The target was a putative transcriptional regulator from unclassified bacteria.

Target sequence: MATLLIADDNMDIRELYKMEFECEGYAVVTAADGVEALEMTKIHCPDLVILDIGMPEKDGLEVIGEISRLNGGTPVIVNTAYPLFKMDFRAHHATSWVEKSSNTDPLISAVRQIVEPDSESGGNGGE

Starting minibinder: HEREREARRRAAELREASREMVIRILKRILEKFGVSEERIEEAVREFESLQEEGKSLAAALRILRKVFPDDENQLPILAAFAREILEALAQQ

Backbone model:
Amino acid sequence: MATLLIADDNMDIRELYKMEFECEGYAVVTAADGVEALEMTKIHCPDLVILDIGMPEKDGLEVIGEISRLNGGTPVIVNTAYPLFKMDFRAHHATSWVEKSSNTDPLISAVRQIVEPDSESGGNGGE
Amino acid sequence: HEREREARRRAAELREASREMVIRILKRILEKFGVSEERIEEAVREFESLQEEGKSLAAALRILRKVFPDDENQLPILAAFAREILEALAQQ
Repeated sequence: MATLLIADDNMDIRELYKMEFECEGYAVVTAADGVEALEMTKIHCPDLVILDIGMPEKDGLEVIGEISRLNGGTPVIVNTAYPLFKMDFRAHHATSWVEKSSNTDPLISAVRQIVEPDSESGGNGGE
Repeated sequence: HEREREARRRAAELREASREMVIRILKRILEKFGVSEERIEEAVREFESLQEEGKSLAAALRILRKVFPDDENQLPILAAFAREILEALAQQ
């Protein structure tokens, strides 16, 4: 249902995450750097962007803000190995921060919380 | 519209990945990264004991994470598995 953009310069991350999120029913597009991430966000209008801030070509912290202003407010999850960047004031543009790991469960949970809210679509959250 | 139809088709293809294909690729990945025959046989038995329909890929990834618990080496191995699964589905 939702379209995700996965922006990471690591091909292994892009391939693993693409398979795992497609298995969950998401449409997935990928970007290898911050410039491509901005371009793909404009072209595909994803419902959420998963962004690695360590990518080359552009200041990753600036990319958070730029993406968050597109399409009427694109949510951004920062998926990073560099938790100290969370202290930068530009980090407040991100919807959520997830530590990068080969275990994708926390990231999948964070995505669901943003794009699959407590609605009629069969949430298990209970109320 | 077209993105939604493509996503549903893709998810169905992944969920319909046959157990035989998944276990074959799992074995190949384990062999490629130097796992002993005894350990591979244990992994296969574990995979077969996890008989949840439509979850063969998740089961295989769980086994790979267990066999290769070091995060440093785990990601390339999981990505190699994912790549071979996607390639096998594209050829069918």

Every structure and binding effect that follows came from computation rather than measurement.

Under the first mutation, A58K, predicted affinity for the target went up. The alanine, on the binder's fourth helix, had made no lasting contact. Lysine reached the target's E24 and formed a salt bridge, which apparently outweighed having the target's positively charged R112 nearby. This design became the baseline.

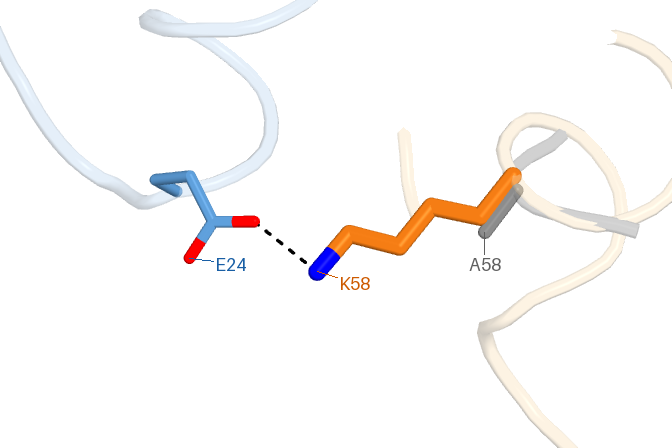
A58K beside target E24, with the old side chain gray, the new one orange and target residues blue, as in all the close-ups. Only one of the repeated predictions is pictured each time, with dashes for its possible hydrogen bonds; the discussion ignores those that don't recur across predictions.

For E4M, on the binder's first helix, the predicted call was no difference. Glutamate had rested against the target's M1, whereas methionine only grazed it. Chain ends are often mobile, so this contact may have been worth little. The baseline stayed.

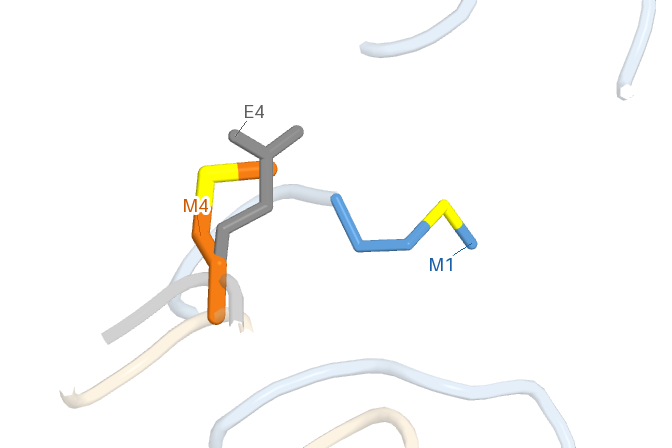
E4M with target M1.

Compared with the baseline, the binder carrying R3W showed no change in predicted affinity. Also on the first helix, arginine had hydrogen-bonded to the target's T3, while tryptophan lay across T3, A27 and V29 on the target's strands. Other contacts came and went, including the loss of binder L86 against target M19. The exchanges seemed to cancel, and the mutation was dropped.

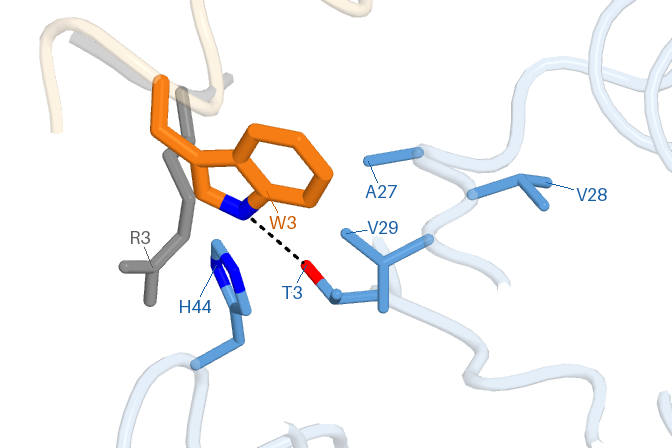
R3W with target T3, A27, V28, V29 and H44, the old binder laid onto the new pose.

With E4K, expected affinity held steady. Lysine leaned on the target's M1 just as glutamate had, suggesting that charge mattered little here. E4 stayed.

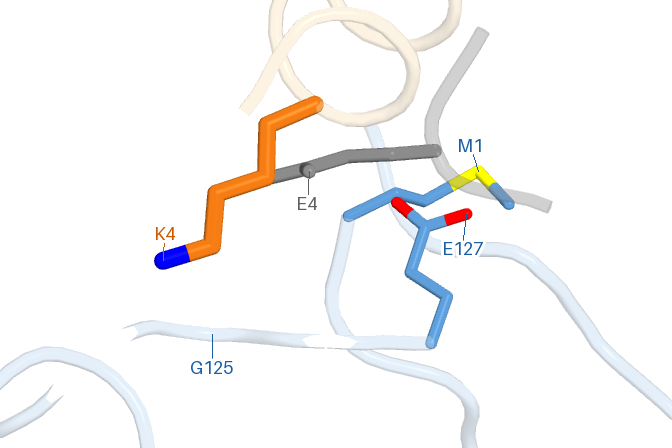
E4K with target M1, G125 and E127.

A79F, on the binder's fifth helix, was predicted to bind worse. Alanine had sat against the target's D12, and phenylalanine extended to I13 and L16 as well. However, binder L75 lost its contact with D12, and binder R15 lost a hydrogen bond to the backbone of target C23. The ring may have crowded a site that was already well fitted, so alanine remained.

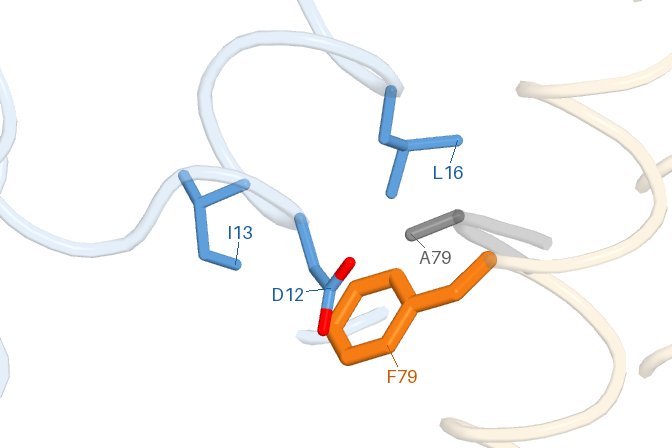
A79F with target D12, I13 and L16.

Relative to the baseline, R65F brought a loss of predicted affinity. From the fourth helix, arginine had made a salt bridge with the target's E20 and a hydrogen bond to the backbone of S102. Phenylalanine lay against the target's S101 and N103, and a backbone hydrogen bond to S102 was still present, but the salt bridge was gone. That missing charge pair was the likely cost, and R65 was retained.

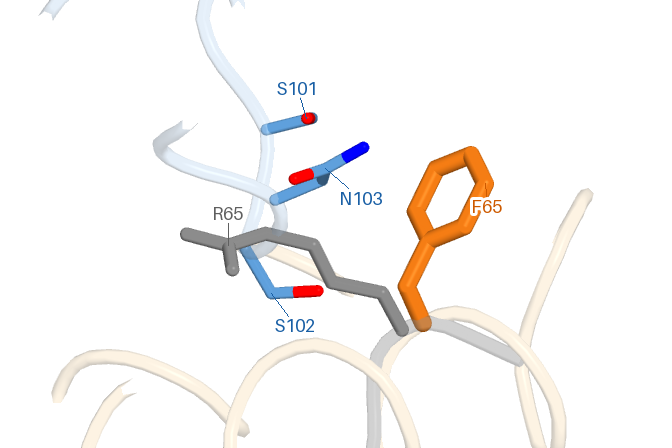
R65F with target S101, S102 and N103, the old binder laid onto the new pose.

Under R3E, computed affinity stayed level. The binder exchanged arginine's hydrogen bond to target T3 for glutamate's to target H44. One polar partner seemed as good as the other, and the baseline was unchanged.

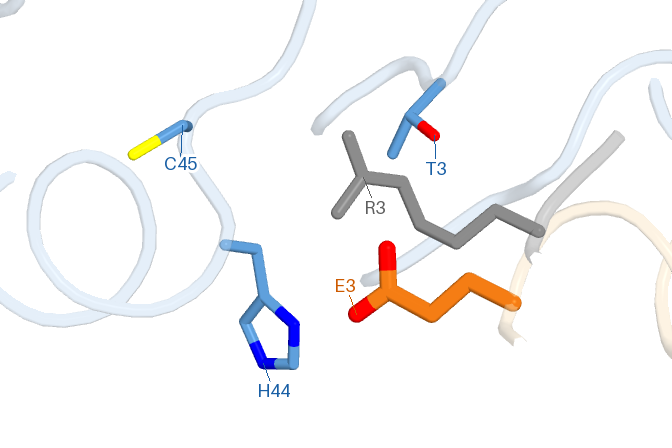
R3E with target T3, H44 and C45.

For A82L, the predicted call was far worse. Alanine on the fifth helix had nestled against the target's L16 and M19. With leucine, no reliable bound arrangement emerged, so there were no new contacts to read. Leucine suited those neighbors chemically but was probably too long for the gap, and it was discarded.

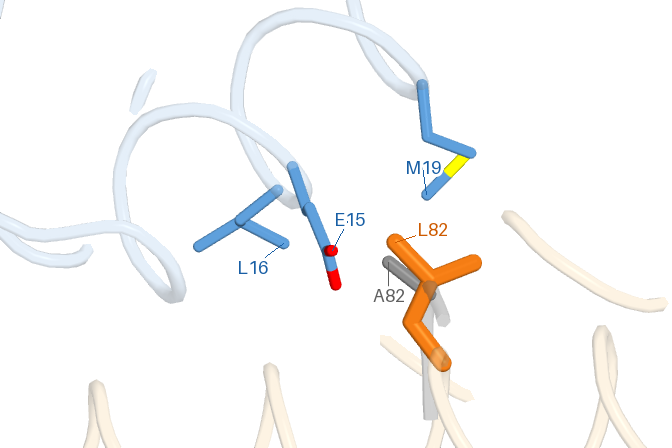
A82L with target E15, L16 and M19.

Against the baseline, the binder carrying L61F showed lower predicted affinity. Leucine on the fourth helix had touched the target's M19 and E20. Phenylalanine touched both and L16 too, while binder A82 lost its contact with L16. The ring may have wedged the helices apart, disturbing a neighbor's packing to make its own. Leucine stayed.

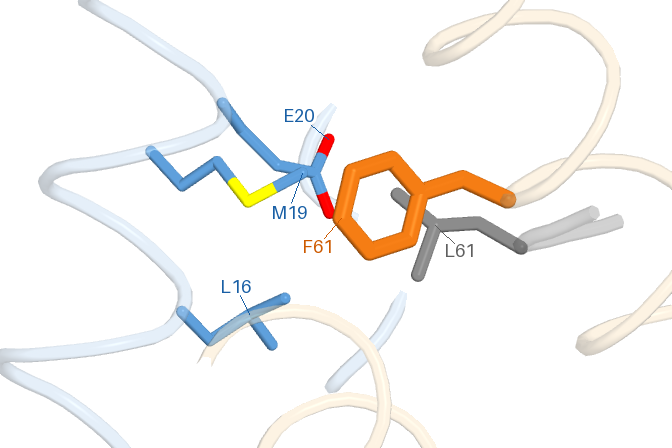
L61F with target L16, M19 and E20.

With L75Q, expected affinity fell sharply. Leucine on the fifth helix had covered the target's D12 and I13, whereas the glutamine version could not be placed on the target with any certainty. A polar amide was presumably a poor substitute for hydrocarbon against I13, and the mutation was set aside.

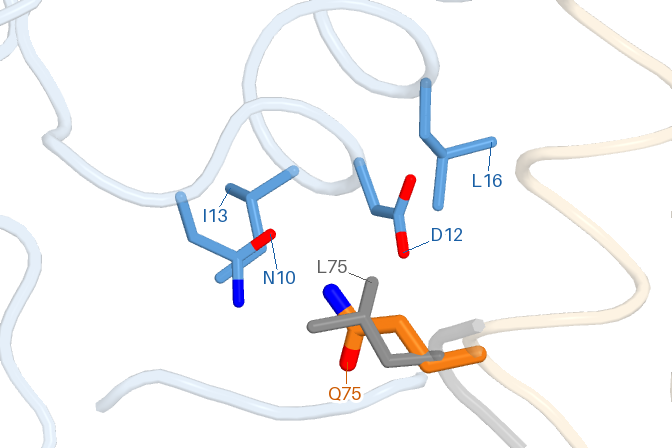
L75Q with target N10, D12, I13 and L16.

E4F made no difference in the predictions. In place of glutamate's contact with target M1, phenylalanine merely brushed T3. Elsewhere, binder R83 gained a salt bridge to target D12, while binder R10 lost one to target E22. Methionine, lysine and phenylalanine had now all matched glutamate, which stayed.

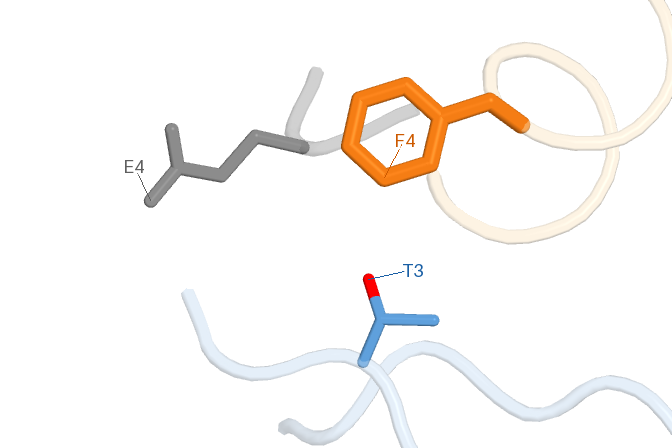
E4F with target T3, the old binder laid onto the new pose.

Next to the baseline, the binder carrying A82V showed a gain in predicted affinity. Valine met the same target residues as alanine, L16 and M19. Binder R83 added a salt bridge to target D12, although binder I85 and L86 slipped off M19. Short and branched, valine plausibly filled the space that alanine left and leucine overran. The new baseline carried A58K and A82V.

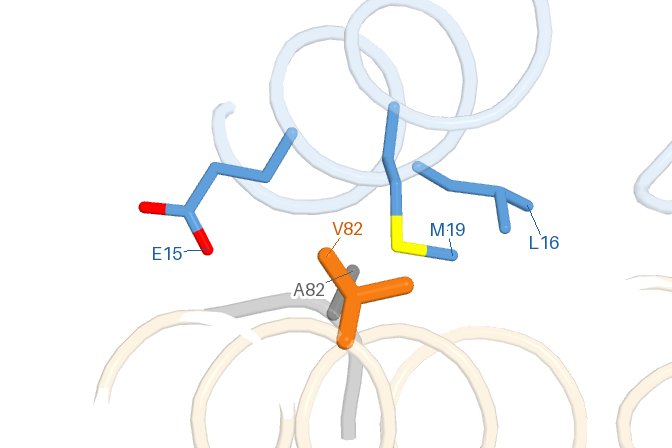
A82V with target E15, L16 and M19.

Under Q74L, modelled affinity went down. Glutamine on the fifth helix had both touched and hydrogen-bonded to the target's S102. Leucine preserved the touch but could not make the bond, and binder R65 lost contact with target N103. This loop seemed to prefer a polar partner, so Q74 remained.

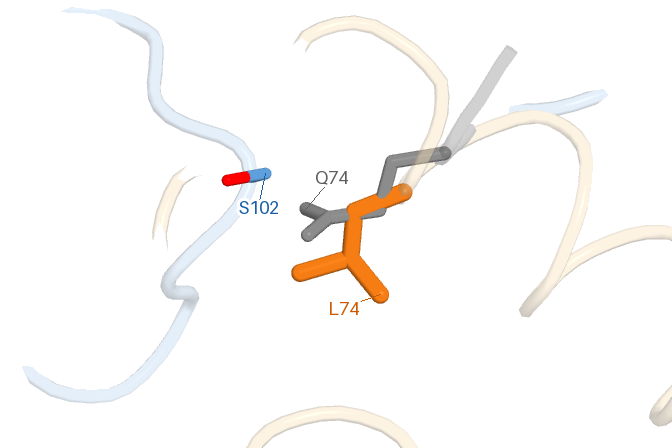
Q74L with target S102.

For V82K, the predicted call was much worse. Valine had fitted against the target's L16 and M19, but lysine yielded no dependable model of the complex. It probably repeated leucine's problem of length while also pushing a charge into a greasy spot. Valine was kept.

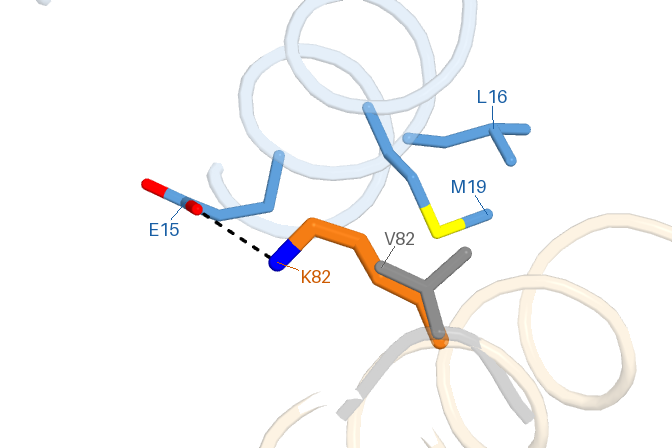
V82K with target E15, L16 and M19.

In comparison to the baseline, L14V raised predicted affinity. Leucine on the first helix had touched the target's M19, E22 and C23. Valine gave up C23, and the binder shifted on the target. Binder R10 now met target K18, A11 met E22, and V82 met E15, while binder R3 lost a hydrogen bond to the backbone of target H44 and binder A7 left target A27. The shorter side chain may have let the binder settle more snugly along the target's helix. L14V joined the baseline.

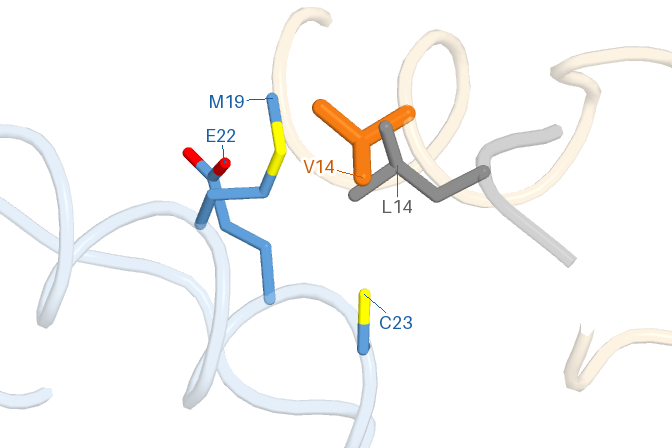
L14V with target M19, E22 and C23.

With L78Q, computed affinity dropped steeply. Glutamine on the fifth helix still touched the target's L16, as leucine had, though binder R83 lost its salt bridge to target E15. The contacts alone hardly explained so large a fall, but burying an amide against a hydrophobic residue was likely costly. L78 stayed.

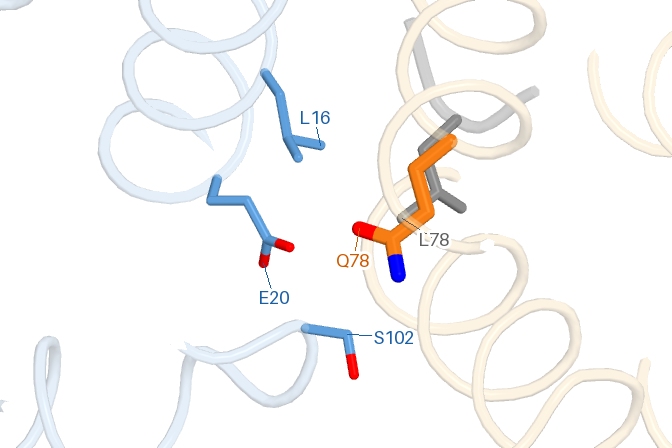
L78Q with target L16, E20 and S102.

L61W was predicted to bind far worse. In this baseline, leucine lay against the target's L16 and E20, and tryptophan left the binder without a trustworthy position on the target. Phenylalanine had already done harm here, so a still larger ring pointed to a limit on size. Leucine was again retained.

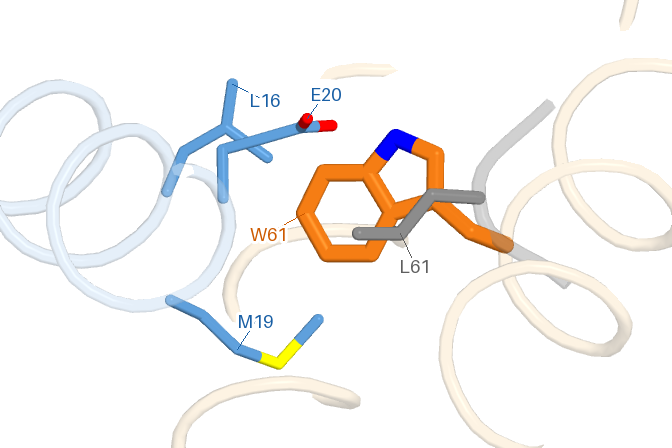
L61W with target L16, M19 and E20.

Measured against the baseline's prediction, the binder carrying R8K showed no change in expected affinity. Lysine on the first helix rested on the target's M1 as arginine had, and binder R15 picked up a hydrogen bond to the backbone of target C23. The two long, positive side chains appeared interchangeable, and R8 stayed.

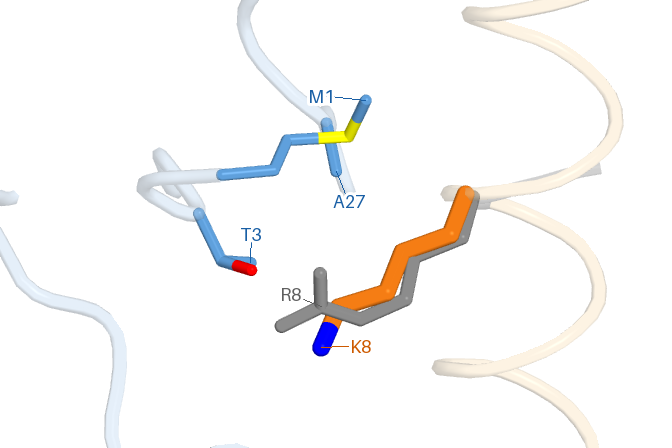
R8K with target M1, T3 and A27.

The best design overall carried L14V, A58K and A82V. It was predicted to bind far better than the starting design, with a confidently modelled interface.

Final sequence: HEREREARRRAAEVREASREMVIRILKRILEKFGVSEERIEEAVREFESLQEEGKSLKAALRILRKVFPDDENQLPILAAFVREILEALAQQ

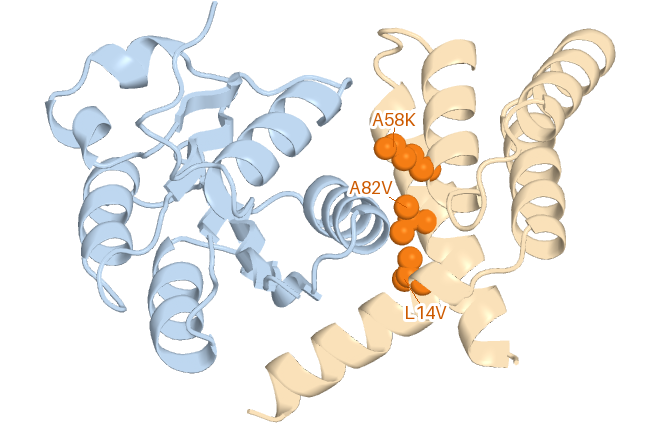
The whole final complex, with the target pale blue, the binder pale orange and side chains that differ from the start as orange spheres.

What the predictions favored, above all, was a closely fitted hydrophobic surface over the target's I13, L16 and M19. The binder supplied it with leucines at 61, 75 and 78, alanine at 79, and valines at 14 and 82, with L57, I85 and L86 also covering M19. Size mattered in both directions, since valine beat alanine at 82 but also beat leucine at 14. The things to avoid were aromatic rings at 61 and 79, long side chains at 82, and polar ones at 75 and 78.

Around that core, the predictions favored positive side chains facing the target's acidic residues. Binder K58 paired with E24 and R65 with E20, while R10 with E22 and R83 with D12 and E15 followed the same pattern, though neither was mutated. Near the target's S102, hydrophobic replacements for binder R65 and Q74 both lowered predicted affinity. Binder positions 3, 4 and 8, at the edge of the interface, tolerated every mutation tried and gained from none.